Researcher: The surface this nanobody covers is mostly loops, with a few strand residues and one from a helix. The target is an Lrp/AsnC-family transcriptional regulator from the TACK group, perhaps only one domain of it. Both chains are numbered sequentially as shown.
Target sequence: MVVKAYILVTLTPGSERKVCRKIAENEEVVEVSELYGEYDALLQVRVSNLRELDTFITDKIRSLPDVYLTSTMIVAKQYKGDR
Starting nanobody: QVQLVESGGGLVQAGDSLRLSCAASGRPSSDARMGWFRQALGKEREFVAVIFLRSGRTYYTDSVKGRFTISRDNAKNTVYLQMNSLKPEDTAVYYCARWGNLYDSNGNPVKKAVYWGQGTQVTVSS
What does the binder meet there?

Modeller: The target's loops offer Thr12, Pro13 and Gly14, then Leu35 to Glu38, plus Pro65. Its strands add Thr10, Glu34, Asp40, Tyr68 and Leu69, and a helix adds Glu16. So the patch mixes greasy spots, exposed backbone and acidic side chains. Structures and binding effects alike are computed, not measured, and either could be wrong.

Researcher: The starting design is the first running best. Take Lys111 to Gln, in CDR3. The lysine only grazes target Tyr36. What's the predicted binding outcome?

Modeller: No meaningful shift is predicted, so Lys111 stays. Gln111 grazes Tyr36 in the same way. Losing a positive charge probably matters little where the side chain does so little.

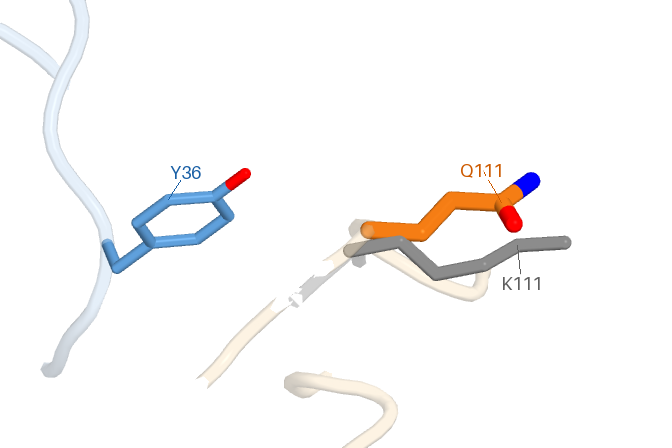
Binder edit Lys111 to Gln beside target Tyr36, with the old side chain gray, the new one orange and the target's residue blue. These views use one predicted model apiece and draw its polar contacts as dashes; a bond that most other predictions lack is treated as absent in the text.

Researcher: Next mutant: Tyr59 to Phe, in CDR2. The tyrosine packs against target Leu69. What does the edit do to binding?

Modeller: Nothing notable; predicted binding holds steady, and the running best keeps Tyr59. Phe59 still packs on Leu69. The ring is probably what counts here, since removing the hydroxyl costs nothing visible.

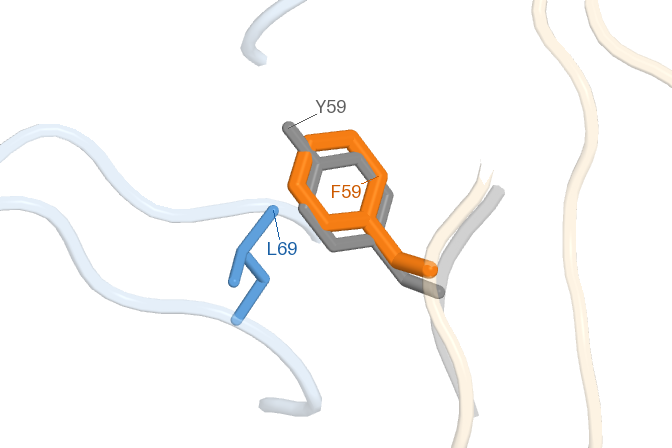
Binder edit Tyr59 to Phe beside target Leu69.

Researcher: Now Lys112 to Ile, in CDR3. The lysine hydrogen-bonds to the backbone of target Leu35, packs on Tyr36 and forms a salt bridge with Asp40. Would this edit damage the interface?

Modeller: No, binding likely holds, by the prediction, though the edit isn't adopted. Ile112 keeps only the packing on Tyr36, while binder Arg33 gains a hydrogen bond to the backbone of target Gly37. Greasy contact and that new bond may offset the lost polar ones.

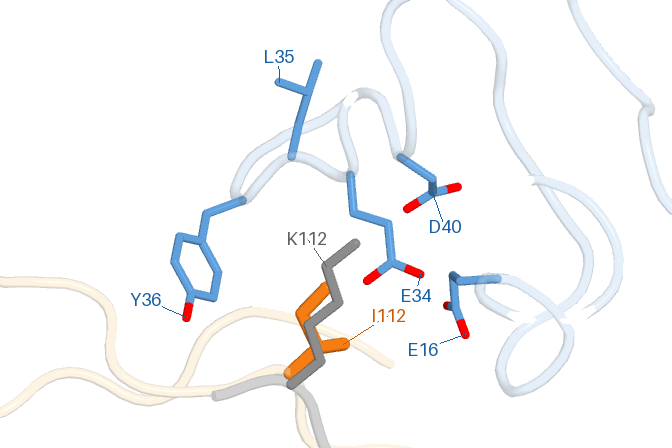
Binder edit Lys112 to Ile, with target Glu16, Glu34, Leu35, Tyr36 and Asp40.

Researcher: Arg33 to Val, then, in CDR1. In the running best, the arginine hydrogen-bonds to the backbone of target Glu38 and forms a salt bridge with Asp40. Tighter, looser or the same?

Modeller: Looser, by the prediction, so Arg33 stays. The model can't place Val33 against the target with any confidence. Valine has neither the charge nor the polar group to replace what arginine does, which is the likely reason.

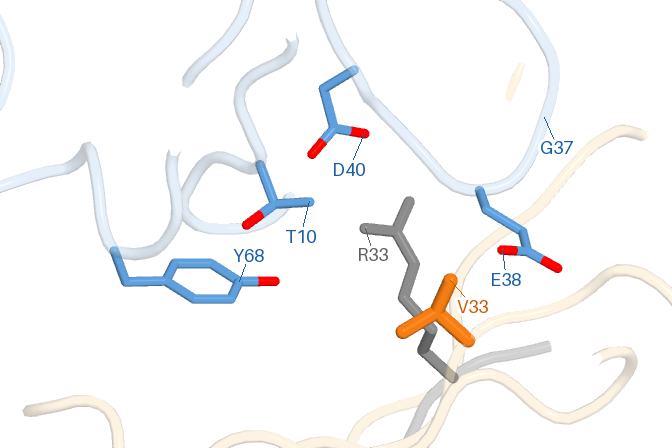
Binder edit Arg33 to Val, with target Thr10, Gly37, Glu38, Asp40 and Tyr68.

Researcher: In CDR2, Phe52 packs on target Glu38. What's the predicted outcome of Phe52 to Thr?

Modeller: No meaningful shift, and Phe52 is retained. Thr52 packs on Glu38 and hydrogen-bonds to it, and binder Ser55 does so too. Arg33 now packs on Thr10 and Val50 on Tyr68. Against that, Phe37 loses Thr12 and Pro13, and Trp116 loses Pro13. The polar gains and greasy losses may roughly cancel.

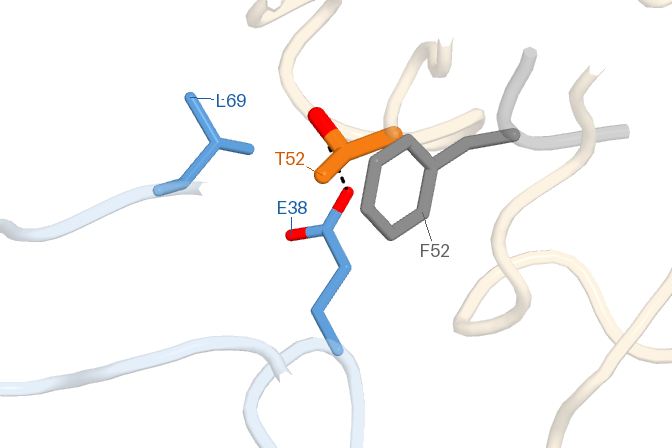
Binder edit Phe52 to Thr, with target Glu38 and Leu69.

Researcher: Val114 to Asn puts a polar side chain in CDR3 where valine packs on target Pro13. What does that do to binding?

Modeller: It is predicted to strengthen binding, and Asn114 joins the running best. Asn114 still packs on Pro13. Elsewhere, Arg33 gains packing on Glu38 and a hydrogen bond to the backbone of Gly37, and Phe37 reaches Tyr68. The benefit may come through those neighbours, since the contact at 114 itself looks unchanged.

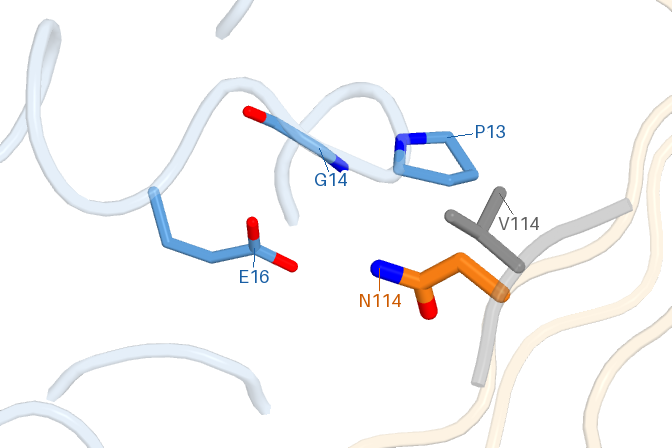
Binder edit Val114 to Asn, with target Pro13, Gly14 and Glu16.

Researcher: With Asn114 in place, Arg33 hydrogen-bonds to the backbone of both Gly37 and Glu38, packs on Glu38 and keeps its salt bridge with Asp40. Does Arg33 to Tyr damage this interface?

Modeller: Yes, binding likely suffers, and by a large margin, so the edit is dropped. Tyr33 has no reliably predicted position against the target. Its ring brings bulk and a hydroxyl but no positive charge for Asp40, a plausible cause of the loss.

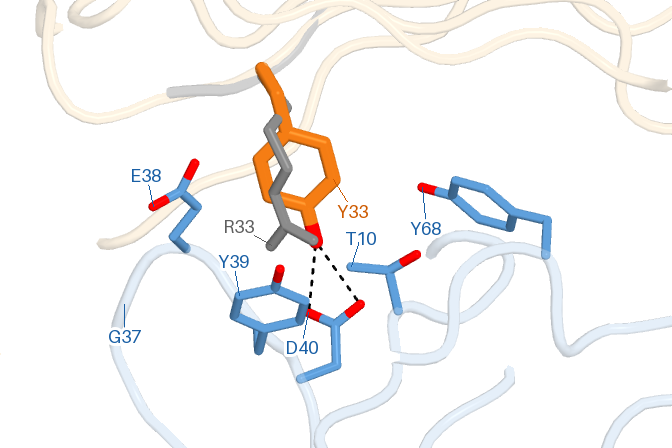
Binder edit Arg33 to Tyr, with target Thr10, Gly37, Glu38, Tyr39, Asp40 and Tyr68.

Researcher: Give a verdict on Asn101 to Leu. This CDR3 asparagine packs on target Tyr36.

Modeller: Looser, by the prediction; Asn101 stays. Leu101 packs on Tyr36 as well, so the listed contact doesn't explain the drop. Perhaps this spot favours a polar side chain over a greasy one.

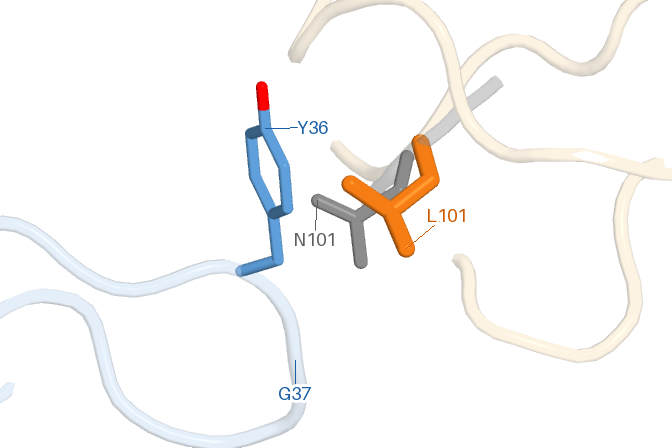
Binder edit Asn101 to Leu, with target Tyr36 and Gly37.

Researcher: Back to Phe52, which still packs on target Glu38. What's the predicted outcome of Phe52 to Gln?

Modeller: No meaningful shift, so phenylalanine remains. Gln52 has only slight contact with Glu38, but binder Arg57 picks up a salt bridge with that same glutamate. That may make up for the lost packing.

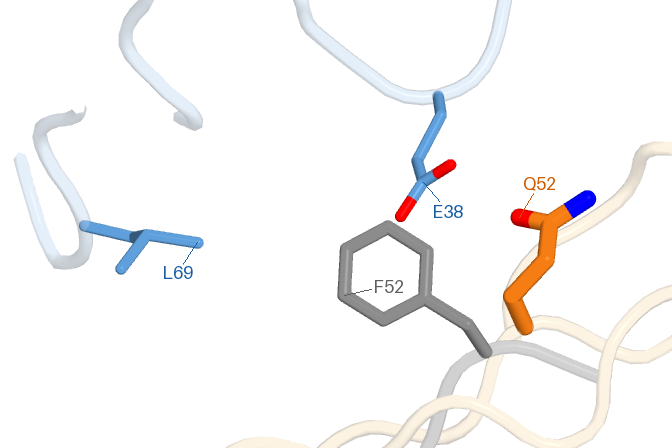
Binder edit Phe52 to Gln, with target Glu38 and Leu69.

Researcher: Asn101 to Asp is nearly a same-size swap that adds a negative charge. The asparagine packs on target Tyr36. What does the edit do to binding?

Modeller: It is predicted to strengthen binding, and Asp101 is carried forward alongside Asn114. Asp101 keeps the packing on Tyr36 and adds a hydrogen bond to the backbone of Gly37, though Arg33 no longer packs on Glu38. The new bond may contribute, and so may the charge.

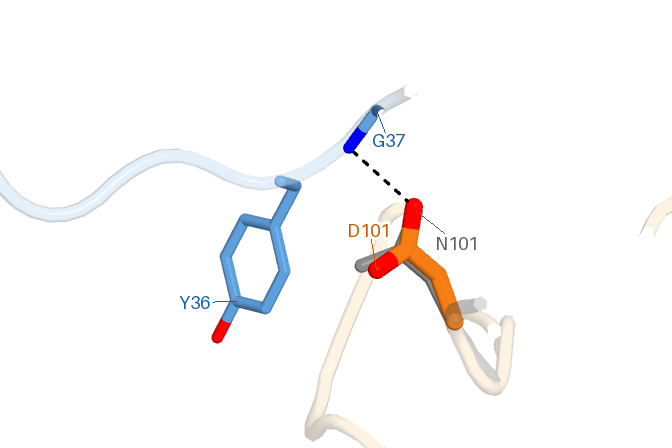
Binder edit Asn101 to Asp, with target Tyr36 and Gly37.

Researcher: Phe52 to Tyr adds just a hydroxyl to the ring that packs on target Glu38. Would it damage the interface?

Modeller: No, it likely benefits binding, according to the prediction, and Tyr52 enters the running best with Asp101 and Asn114. The packing on Glu38 stays, and Tyr52 adds a hydrogen bond to that residue's backbone. A ring with a polar tip seems to suit this spot.

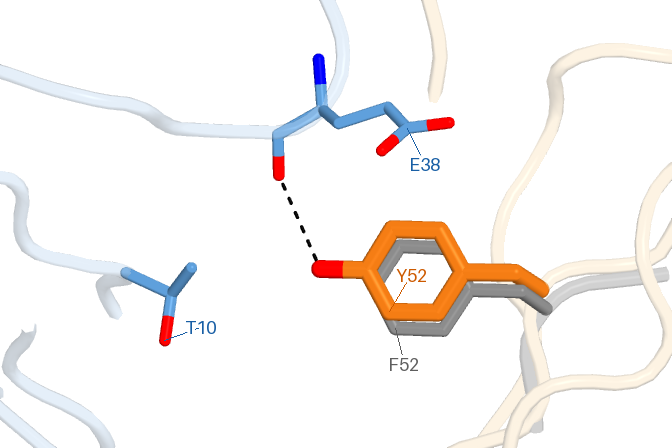
Binder edit Phe52 to Tyr, with target Thr10 and Glu38.

Researcher: Val110 to Gly, in CDR3, strips off a side chain that has only marginal contact with target Tyr36. Tighter, looser or the same?

Modeller: Much looser, by the prediction, so Val110 stays. Gly110 makes a hydrogen bond to Tyr36 through its own backbone, Leu102 packs on Tyr36, and Lys112 gains a salt bridge with Glu34. But Asp101 loses both Tyr36 and Gly37, and Glu44 loses Pro65. Glycine is flexible, so the loop may no longer hold its shape.

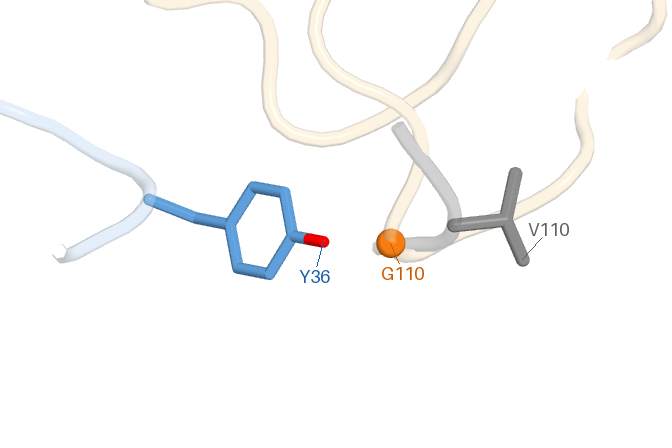
Binder edit Val110 to Gly beside target Tyr36.

Researcher: Arg33 again, now hydrogen-bonded to the backbone of target Gly37 and Glu38 and salt-bridged to Asp40. What's the predicted outcome of Arg33 to Ser?

Modeller: A large reduction, so the mutant is rejected. Ser33 can't be confidently placed on the target. It is polar but short and uncharged, so it probably can't stand in for arginine's reach and charge.

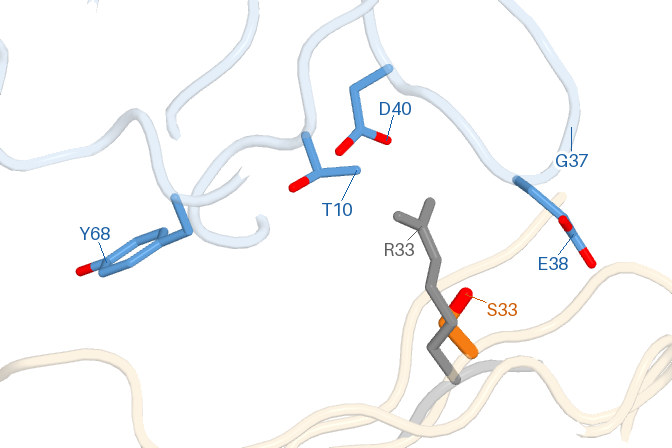
Binder edit Arg33 to Ser, with target Thr10, Gly37, Glu38, Asp40 and Tyr68.

Researcher: And Lys112 to Asn? The lysine still bonds to the backbone of target Leu35, packs on Tyr36 and pairs with Asp40. What does the edit do to binding?

Modeller: It is predicted to weaken binding greatly, and Lys112 stays. Asn112 has no lasting contact with the target. Asp101 also loses Tyr36 and Gly37, while Leu102 moves onto Tyr36. Asparagine is shorter and uncharged, and likely supplies neither the salt bridge nor the packing.

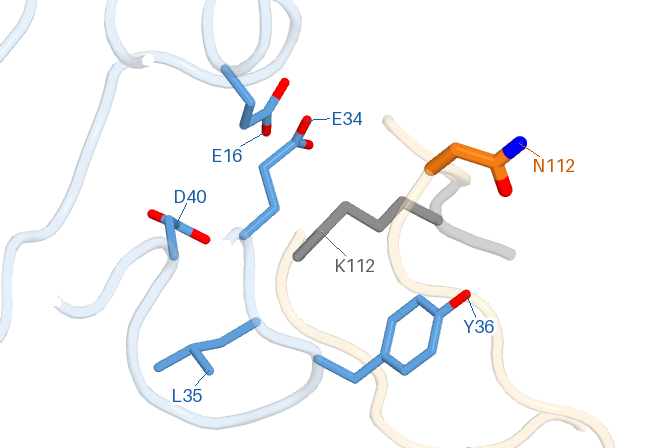
Binder edit Lys112 to Asn, with target Glu16, Glu34, Leu35, Tyr36 and Asp40.

Researcher: Arg33 to Asn keeps a polar group where arginine bonds to the backbone of target Gly37 and Glu38 and pairs with Asp40. Would that damage the interface?

Modeller: Yes, binding likely suffers badly, and Arg33 is kept. Asn33 still hydrogen-bonds to the backbone of both Gly37 and Glu38, and packs on Glu38. Missing are the salt bridge with Asp40 and Tyr52's bond to the Glu38 backbone. With the other bonds intact, the lost charge is a likely culprit.

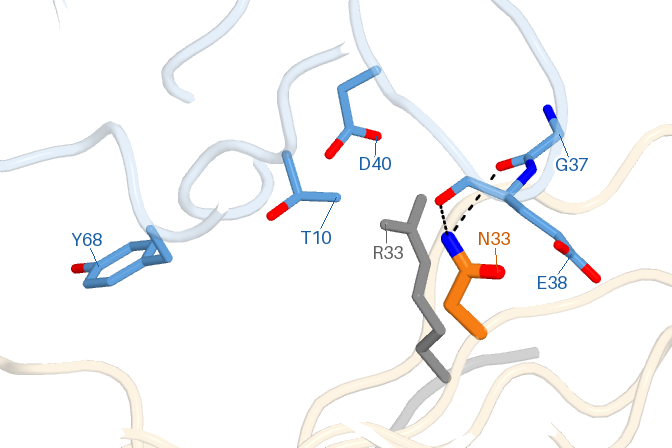
Binder edit Arg33 to Asn, with target Thr10, Gly37, Glu38, Asp40 and Tyr68.

Researcher: Give a verdict on Asp101 to Tyr. The aspartate packs on target Tyr36 and bonds to the backbone of Gly37.

Modeller: Far looser, by the prediction; Asp101 stays. Tyr101 keeps both contacts and packs on Gly37 too. Trp99 gains Tyr68 and a bond to the backbone of Leu11, and Lys112 gains a salt bridge with Glu34, while Arg33 loses its bond to the Glu38 backbone. More contacts, yet a worse prediction: the bulky, uncharged ring may strain the site.

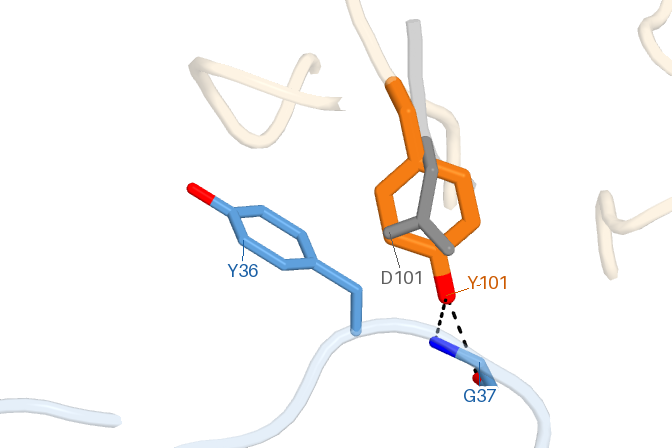
Binder edit Asp101 to Tyr, with target Tyr36 and Gly37.

Researcher: Asp101 to Asn takes away the charge but little else. The aspartate's contacts are the same Tyr36 packing and Gly37 backbone bond. What's the predicted outcome?

Modeller: A reduction, so aspartate stays. Asn101 keeps both contacts, and Lys112 gains a salt bridge with Glu34, though Glu44 loses Pro65. Since the hydrogen bond survives, it can't be the whole story; the negative charge itself probably helps, though the contacts don't show how.

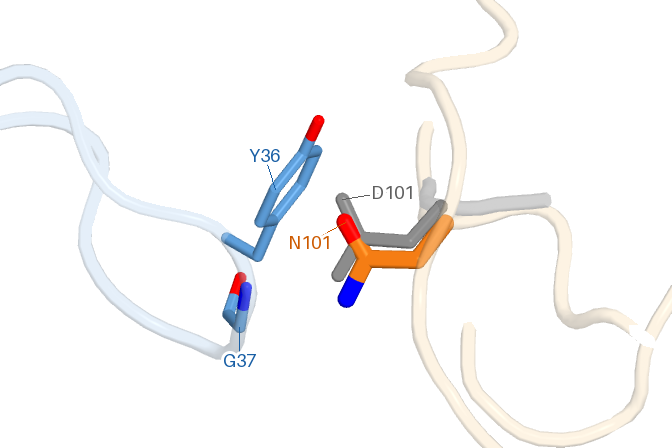
Binder edit Asp101 to Asn, with target Tyr36 and Gly37.

Researcher: Asn114 to Val restores the original residue in the current background. The asparagine packs on target Pro13. What does that do to binding?

Modeller: Nothing notable; predicted binding holds steady, and the running best keeps Asn114. Val114 packs on Pro13 too. The earlier gain from asparagine doesn't show up in reverse, so its value may depend on the surrounding residues or be small.

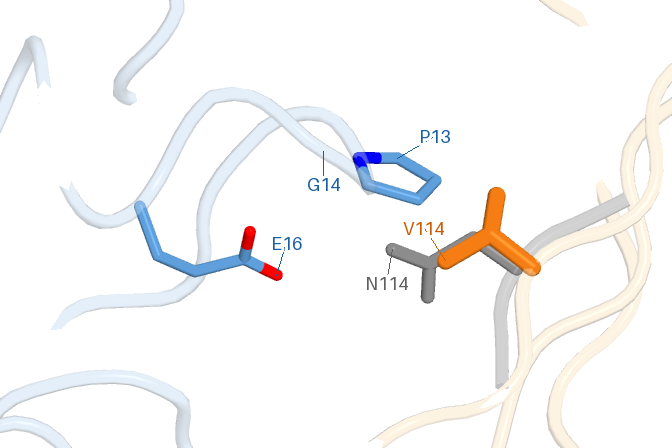
Binder edit Asn114 to Val, with target Pro13, Gly14 and Glu16.

Researcher: Which design finishes as the overall best?

Modeller: The one carrying Tyr52, Asp101 and Asn114. It is predicted to bind far better than the start, with moderate confidence in the modelled interface.
Final nanobody: QVQLVESGGGLVQAGDSLRLSCAASGRPSSDARMGWFRQALGKEREFVAVIYLRSGRTYYTDSVKGRFTISRDNAKNTVYLQMNSLKPEDTAVYYCARWGDLYDSNGNPVKKANYWGQGTQVTVSS

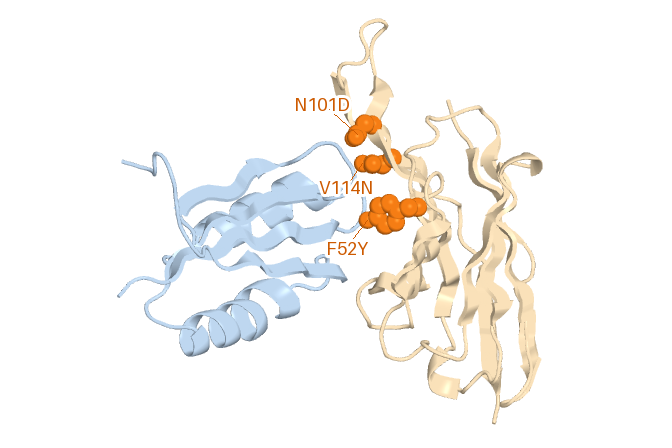
The whole final complex, target pale blue and binder pale orange, with the side chains that differ from the start as orange spheres.

Researcher: So what does this target want from a binder?

Modeller: The predictions favor a positive charge at 33 above all: arginine pairs with target Asp40 and bonds to the Gly37 and Glu38 backbone, and Val, Tyr, Ser and Asn all do worse. At 101 they favor a compact, negative side chain beside Tyr36; avoid Leu or Tyr, and note that Asn is weaker than Asp. At 52, an aromatic ring with a hydroxyl suits Glu38 best, while Phe, Thr and Gln look interchangeable.

Researcher: And the less clear-cut positions?

Modeller: At 112, keep lysine. Ile is tolerated in the starting design and Asn is very costly later, but the backgrounds differ, so the two aren't directly comparable. Keep Val110 and avoid glycine there. Position 59 wants a ring against Leu69, Tyr or Phe. Position 114 accepts Asn or Val against Pro13, with only uncertain benefit from Asn, and 111 tolerates Lys or Gln. Phe37, Phe47, Trp99 and Trp116 cover Pro13 or Tyr68 in the final model, but no edit tests them, so their importance remains open.